# Engineering an antibody Fv against a subtilase-like protein

The target is a subtilase-like protein from Mesangiospermae, possibly a single domain of it.

Target sequence: MAQKGTSTVGAGDEEARVHIVYTQPPEEEPEAYHVRTLTSVLGSEEAAREALIYSYSAAANGFSAKLTPKQVVDISNQPGVLQVTPSQNLQLH

Starting Fv, numbered sequentially along each chain: VH: DVHLQESGPGLVKPSQSLSLTCYVTGYSNISDLEWTWIRQFPGNKLEWMGYIAPEDILIYNPSLKNRISITRDTSKNQFFLKLNSVTAEDTASYYCAAGPSKDKPNFAYWGQGTTLTVSS VL: QIVLTQSPAIMSASPGEKVTLTCSASSTIGSYGLYWYQQKPGSSPKLWIYSSPKLLSGVPARFSGSGSGTSYSLTISSLEAEDGASYFCHQIYQIPLTFGGGTKLEIK

Predicted complex (target, then binder):
């Protein structure tokens, strides 16, 4: 199970970084759910689609998005969100 | 349009490993999608094997978990299947397939398949 | 895992007939989760219906998908000779992603 947490970087606390957001299986098409969930935190569908990197289609039940530390806290409280983890792969590439 | 083509050895002996390559053209950054291996046995039964997805997410069929490895090489626009400790039951046609994109639903693009026979 | 059962395994029908293929799931899948593929001999499977009942662009309008929960159907309103193929259902709701055993549709 992916760990709960926020990516915290001292002087860059408002900087958006890639996170994996794990969710329960949605009742609707997954991307529609993912965009709606991001919209609830980011304030508009336009901002949501800009932050969304990938909507995992099959049974991985989640998406990757660029989120600030505050947004990570907010999205962790959204219905159906199980866990939010920072993406380590951006640091290794 | 995305085009996929599988390549592999055709014949592998039992207990060895099979290695397959999927060559991707018409799509410039394979780190941006889910890339999948599916096989079809004699008698036409299809089995999803697993995929590699953005942010290096790997999902495998539990039936293959300890034998399967899927990797990719973004610089070559290729992704790979390795299956260890093969038996005659691994004889199948092997397909690579693309996950959903902005314009196309899941598995709208498949390779033509490559037949792999496991025989002593 | 979710088992998809397709009945019948082999079906014969004449051009002009209405044909219905079924797919039954061992547990409920999401409404977005059921896909149909057409496969002709010597070719790879081709996506036909996605997130049932949506038709892939280029699929003839005589094809339709229906169903919900555990019971899904693919219907051909008036069969044409070119429709002879094997048809597979597929679910993407739960790991492992599974396929049905297929229905082979033979043209008389």

All structures and binding effects described here are computed predictions, not experimental measurements.

## 1. VH E55Y/I57V and VL L34F

In CDR-H2 of the starting design, the first incumbent, VH E55 lies against target V18 and I20 and hydrogen-bonds to target S87, while VH I57 touches target Y56. VL L34, in CDR-L1, has no steady contact.

The mutant is predicted to bind more strongly and becomes the incumbent. VH Y55 gives up the hydrogen bond but covers target V18, I53, S64 and S87, and VH V57 reaches both I20 and Y56 of the target. VL F34 stays out of contact. An aromatic ring probably suits this largely nonpolar strand surface better than a carboxylate, although the changes are not tested separately.

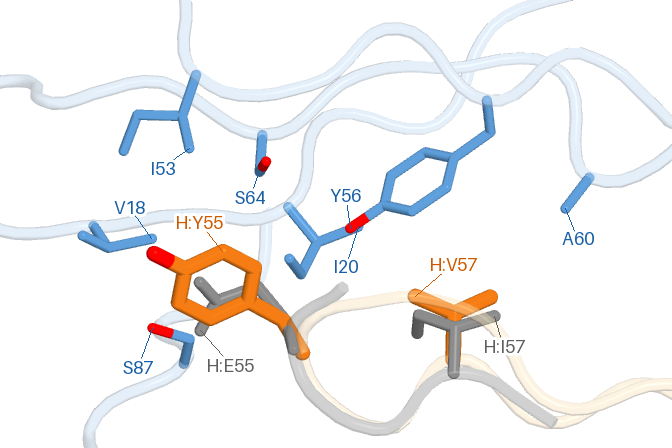
VH E55Y/I57V near target V18, I20, I53 and Y56, with old side chains in gray, new ones in orange and target residues in blue. Throughout, dashed lines are the polar contacts of just the one model drawn; the text counts only contacts that most of the models share.

## 2. VH V57G and VL I92V

VH V57 rests on target I20 and Y56. In CDR-L3, VL I92 touches target A58 and forms a backbone-to-backbone hydrogen bond with target A59.

The modelled interaction gets weaker, so the incumbent stays. VH G57 only grazes its former partners, and VH P54 loses its packing against target Y56. VL V92 keeps the A58 contact without the hydrogen bond. Removing the valine side chain from VH 57 plausibly leaves a hydrophobic patch poorly covered.

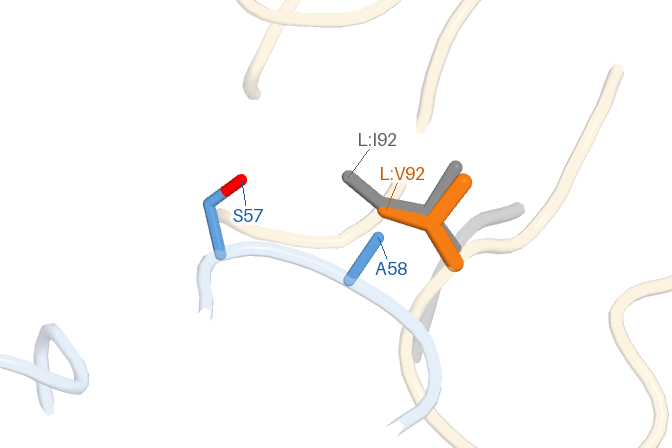
VL I92V beside target S57 and A58.

## 3. VH I59L/S101V and VL I92T

VH I59, in CDR-H2, contacts target A60, whereas VH S101, in CDR-H3, has no steady partner. VL I92 touches target A58 and bonds to the backbone of A59.

This mutant is superior by the score, and all three changes carry forward. VH L59 spans target A59 and A60, VH N106 gains contact with target A58, and VH V101 makes no steady contact. Leucine may fit the small methyl groups of this alanine-rich loop better. VL T92 retains A58 but, like the valine before it, lacks the backbone bond, which therefore seems dispensable.

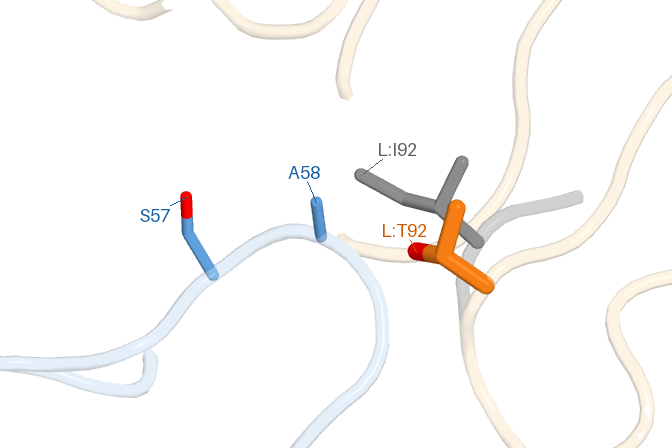
VL I92T with target S57 and A58.

## 4. VH D56N and VL L97F

VH D56, in CDR-H2, leans against target N89, and VL L97, in CDR-L3, against target A59.

The pair is computed to be strongly unfavorable and is dropped. VH N56 hydrogen-bonds to target N89, and VL F97 touches both A58 and A59. However, VH E34, N106 and F107 all lose interactions with target A58. The larger ring may crowd these heavy-chain residues away from the loop, so a local gain can carry a wider cost.

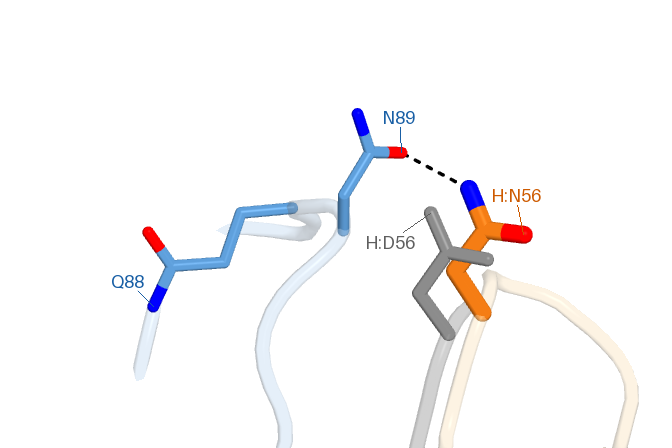
VH D56N next to target Q88 and N89.

## 5. VH P105I and VL I95P

VH P105 sits in CDR-H3 without a steady target contact. VL I95, in CDR-L3, touches target A59.

Together the changes are predicted to strengthen binding, giving a new incumbent. VL P95 still touches A59, and VH I105 has no steady partner. Elsewhere, VH E34 gains contact with target A58, VH Y55 with target I20, and VH Y51 bonds to the backbone of target A60. VH E34 and N106 lose hydrogen bonds to target S57, and VL T92 loses its A58 contact. Since proline restricts the backbone, the benefit may come from altered loop shape.

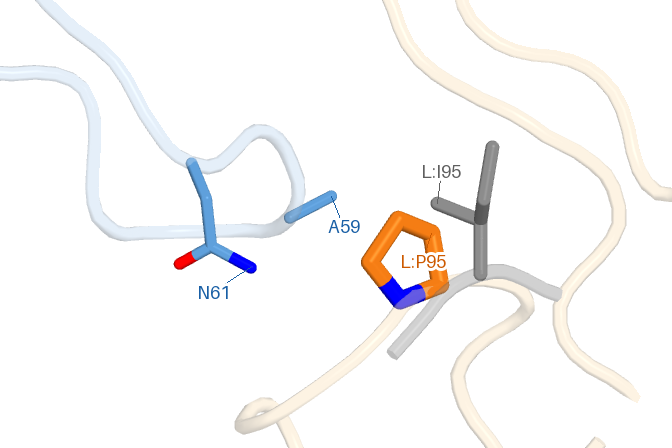
VL I95P near target A59 and N61.

## 6. VH N106I and VL P95T

In CDR-H3, VH N106 touches target A58 and hydrogen-bonds to its backbone. VL P95 lies against target A59.

The mutant is expected to be a weaker binder and is set aside. VH I106 keeps only the packing, and VL T95 scarcely reaches A59. VH E34 also loses its contact with target Y56 and its bonds to the backbone of S57 and A58. A bulky, branched residue at VH 106 may fit poorly here, or CDR-L3 may miss its proline.

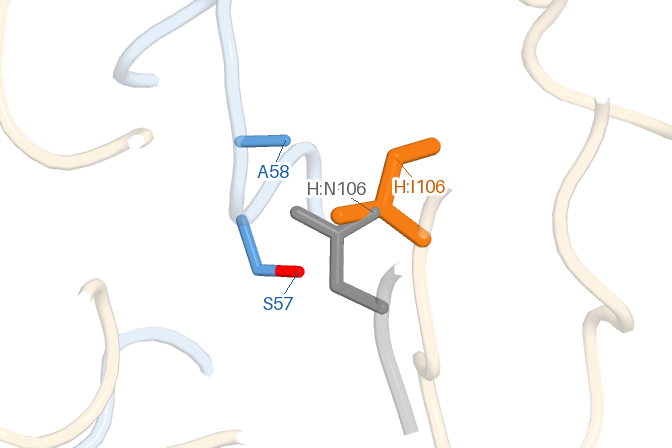
VH N106I beside target S57 and A58.

## 7. VH A53F/Y55R/L59N

All three positions lie in CDR-H2. VH A53 touches target Y56, VH Y55 covers target V18, I20, I53, S64 and N89, and VH L59 meets target A59 and A60.

The modelled interaction becomes much weaker, and the incumbent is retained. The Fv adopts a different pose, in which VH F53 touches target I20, Y56 and A60. VH R55 holds only target I53, bonding to its backbone, while VH N59 touches target I20 and bonds to Y22. Added bulk at 53 and polar groups replacing nonpolar contacts probably disrupt the original fit.

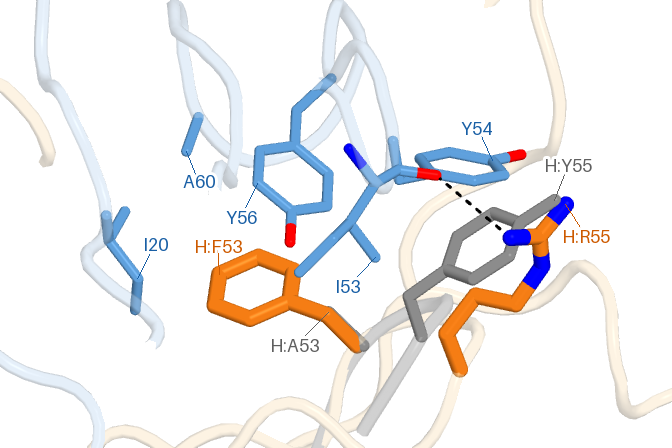
VH Y55R and A53F near target I20, I53, Y54, Y56 and A60, with the old binder laid onto the new pose.

## 8. VH Y55F and VL Y32V/Y93G

VH Y55 covers the strand surface and reaches target N89. VL Y32, in CDR-L1, lies along target P26, E28, E29 and P30 and bonds to the P26 backbone. VL Y93, in CDR-L3, touches target P25 and bonds through its own backbone to target N61.

By the score this mutant is inferior, and it is discarded. VH F55 preserves the strand contacts, losing just N89. VL V32 retains only E28, VL G93 has little contact left, and VL Q94 and P95 lose target P25 and A59, respectively. Rings stack well against proline, so their removal from VL is the likelier cause.

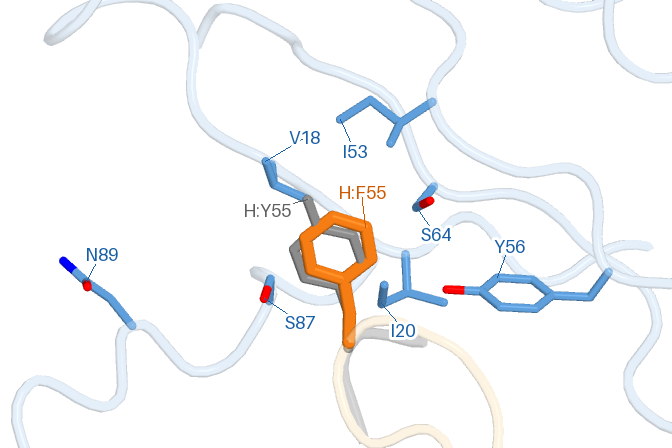
VH Y55F among target V18, I20, I53, S64 and N89.

## 9. VH N106G and VL I29V

VH N106 again starts against target A58, bonded to its backbone. VL I29, in CDR-L1, makes no steady contact.

These changes are computed to be favorable, and the mutant takes over as incumbent. VH G106 hardly touches A58, and VL V29 remains out of contact. VH D32 now lies against target Y54 and hydrogen-bonds to it, replacing VH E34, which also loses target Y56. VH Y55 gains Y54 as well. The asparagine's bond thus appears unnecessary. Given the isoleucine result, VH 106 may favor a small or flexible residue that lets its neighbors settle.

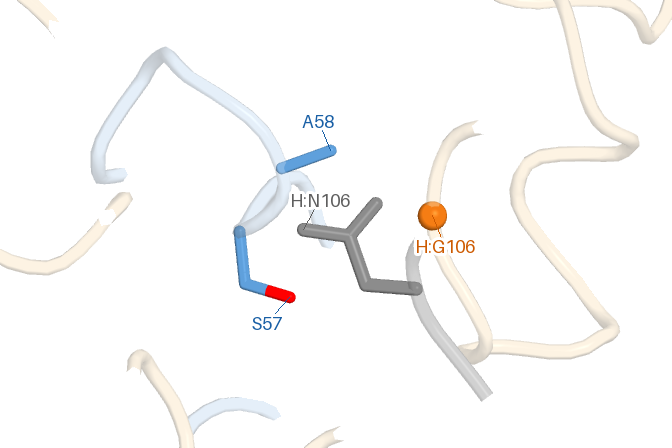
VH N106G with target S57 and A58.

## 10. VH V57L/L59F

VH V57 contacts target I20 and Y56, and VH L59 contacts target A59 and A60.

Predicted binding weakens sharply, and neither change is kept. Both new side chains reach target Y22, and VH Y51 gains target A58, but VH F59 loses A59. The contacts alone do not explain so large a decline. Enlarging two neighboring residues may overfill the space available to CDR-H2.

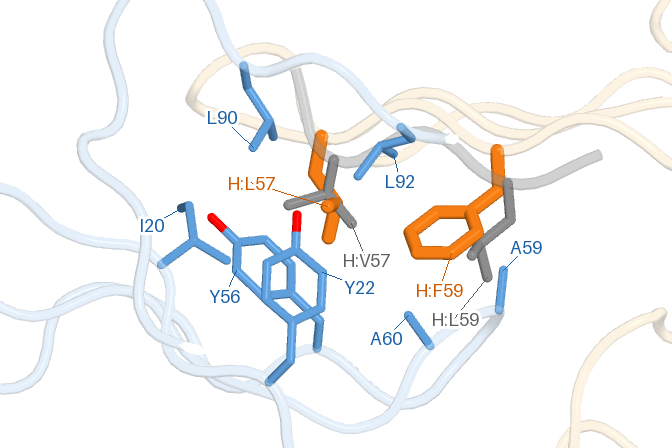
VH V57L/L59F near target I20, Y22, Y56, A59 and A60.

## 11. VH P54I and VL Y32W/Y93S

VH P54, in CDR-H2, touches target Y54 and bonds through its backbone to target Y56. VL Y32 contacts target P26, E28 and P30, with a bond to the P26 backbone. VL Y93 engages target P25 and N61.

The combination is predicted to weaken binding, leaving the incumbent in place. VH I54 preserves the proline's interactions. VL W32 lies along target E27 to P30 but loses P26, and VL S93 only brushes P25 and N61. As in mutant 8, a poorer hold on the target's P25–P26 segment is a plausible cause.

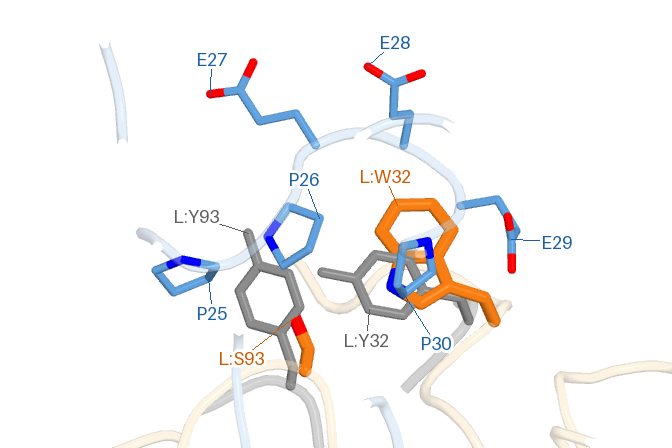
VL Y32W/Y93S along target P25 to P30.

## 12. VH Y51H/Y55H and VL Y93S

VH Y51, in CDR-H2, touches target A59. VH Y55 covers target V18, I20, I53, Y54, S64 and S87, while VL Y93 meets target P25 and N61.

The mutant is far inferior by the score and is not adopted. It cannot be placed reliably on the target, so its contacts are unknown. Replacing three tyrosines with smaller, more polar residues may remove too much packing surface.

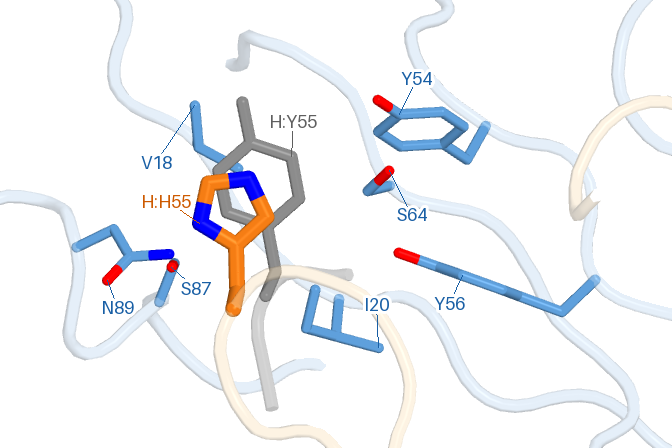
VH Y55H near target V18, I20, Y54 and S64, with the mutant laid onto the earlier design's pose.

## 13. VH Y51W/K102L and VL T92W

VH Y51 contacts target A59, and VH K102, in CDR-H3, contacts target Y54. VL T92 touches target A58 and hydrogen-bonds to the backbone of target S57.

A much weaker binder is expected, so the incumbent stands. The prediction again yields no dependable binding arrangement. Two tryptophans may be too large to fit around the target's alanine-rich loop, though the lysine change could also contribute.

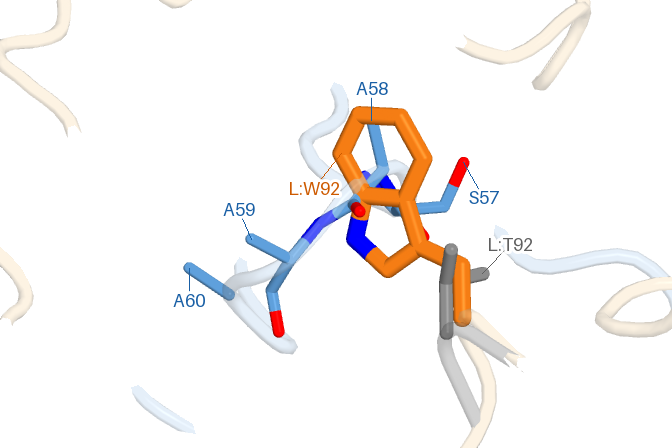
VL T92W near target S57 to A60, with the mutant laid onto the earlier design's pose.

## 14. VH D56F/F107R

VH D56 makes only glancing contact with target Q88. VH F107, in CDR-H3, rests against target A58.

The changes are computed to be unfavorable and are left behind. VH F56 reaches target L90 and Q91, and VH R107 keeps A58 while bonding to its backbone. Target Y54 passes from VH D32 and Y55 back to VH E34. Placing a charge beside the nonpolar A58 side chain may cost more than the new contacts return.

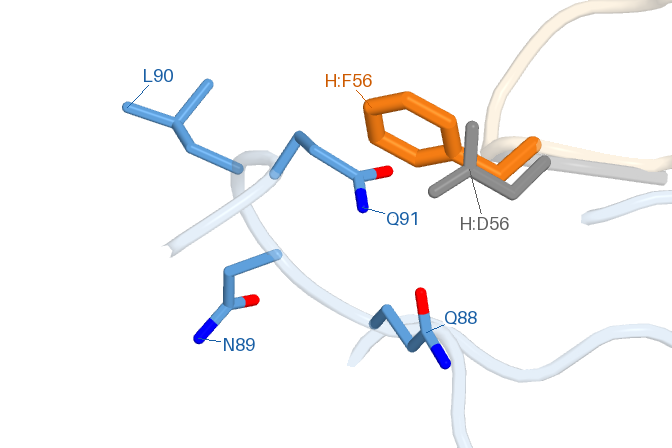
VH D56F near target Q88, N89, L90 and Q91.

## 15. VH Y55G/V101P and VL S52A

VH Y55 spreads across the target's strands, and VH V101 touches target Y54 in the incumbent. VL S52, in CDR-L2, has no steady contact.

The modelled interaction is far weaker, and the mutant is rejected. VH G55 merely skims target Y56, S87 and L90, while VL A52 still has no partner. VH P101 nearly loses target Y54, and VH D32 and K102 lose it as VH E34 returns. Stripping the ring from VH 55 probably accounts for much of the decline.

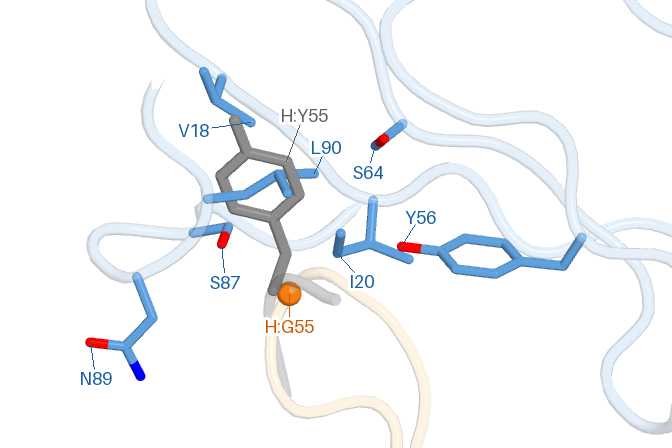
VH Y55G near target V18, I20, Y56, S64, S87 and L90.

## 16. VL Y32H/Y93H

VL Y32 touches target P26, E28 and P30 and bonds to the P26 backbone. VL Y93 touches target P25 and bonds through its backbone to N61.

Predicted binding is essentially unchanged, and the incumbent remains. VL H32 keeps P26 and P30, though not E28 or the hydrogen bond, and VL H93 preserves both interactions. Alongside mutants 8 and 11, this suggests that ring contact with the target's prolines matters more than the tyrosine hydroxyls.

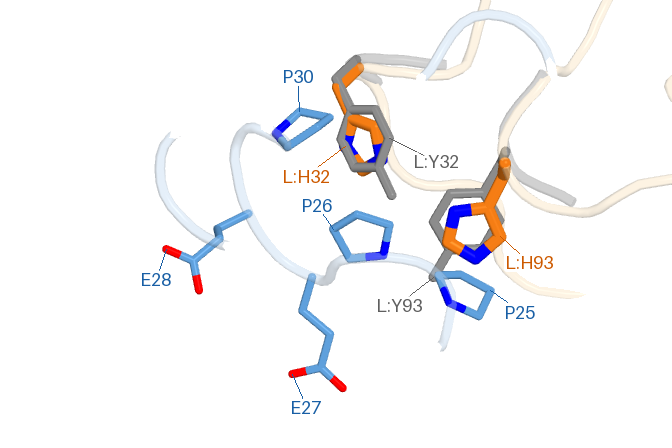
VL Y32H/Y93H beside target P25, P26, E28 and P30.

## The final design

The best design is mutant 9, which has accumulated VH E55Y/I57V/I59L/S101V/P105I/N106G and VL I29V/L34F/I92T/I95P. It is far superior to the starting Fv by the score, and its interface is predicted with confidence.

Final sequence: VH: DVHLQESGPGLVKPSQSLSLTCYVTGYSNISDLEWTWIRQFPGNKLEWMGYIAPYDVLLYNPSLKNRISITRDTSKNQFFLKLNSVTAEDTASYYCAAGPVKDKIGFAYWGQGTTLTVSS VL: QIVLTQSPAIMSASPGEKVTLTCSASSTVGSYGFYWYQQKPGSSPKLWIYSSPKLLSGVPARFSGSGSGTSYSLTISSLEAEDGASYFCHQTYQPPLTFGGGTKLEIK

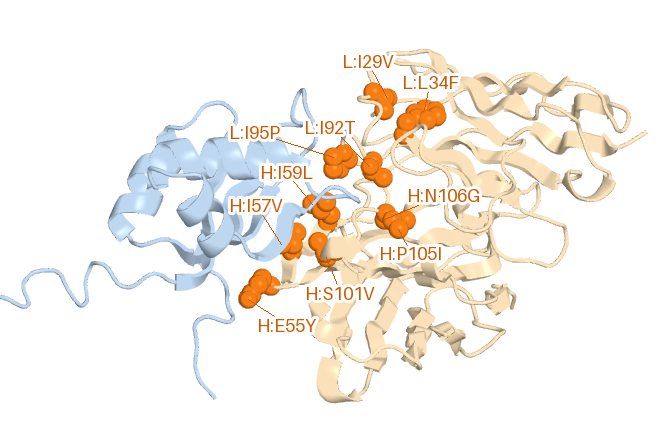
The final complex, with the target in pale blue, the binder in pale orange and side chains that differ from the start as orange spheres.

## What the predictions favor against this target

Every mutant combines changes, so these preferences are inferences. On the target's strands, the predictions favor a large aromatic residue at VH 55, with tyrosine covering V18, I20 and I53, and a compact valine at VH 57 against I20 and Y56. Target Y54 is held by VH D32, P54, Y55, V101 and K102.

Around the target's S57–A60 loop, the favored residues are mostly modest in size: leucine at VH 59 and VL 97, glycine at VH 106, proline at VL 95, and threonine at VL 92, which bonds to the S57 backbone. VH Y51 and F107 supply the aromatic contacts there.

The target's proline-rich segment suits tyrosine or histidine at VL 32 and 93. Nearby, VH K104 forms salt bridges with target E29 and E31, although no mutant tests it.

The predictions argue against small or charged residues at VH 55, loss of the rings at VL 32 and 93, and extra bulk around the alanine-rich loop. A new contact or hydrogen bond is worth little if it displaces the surrounding fit.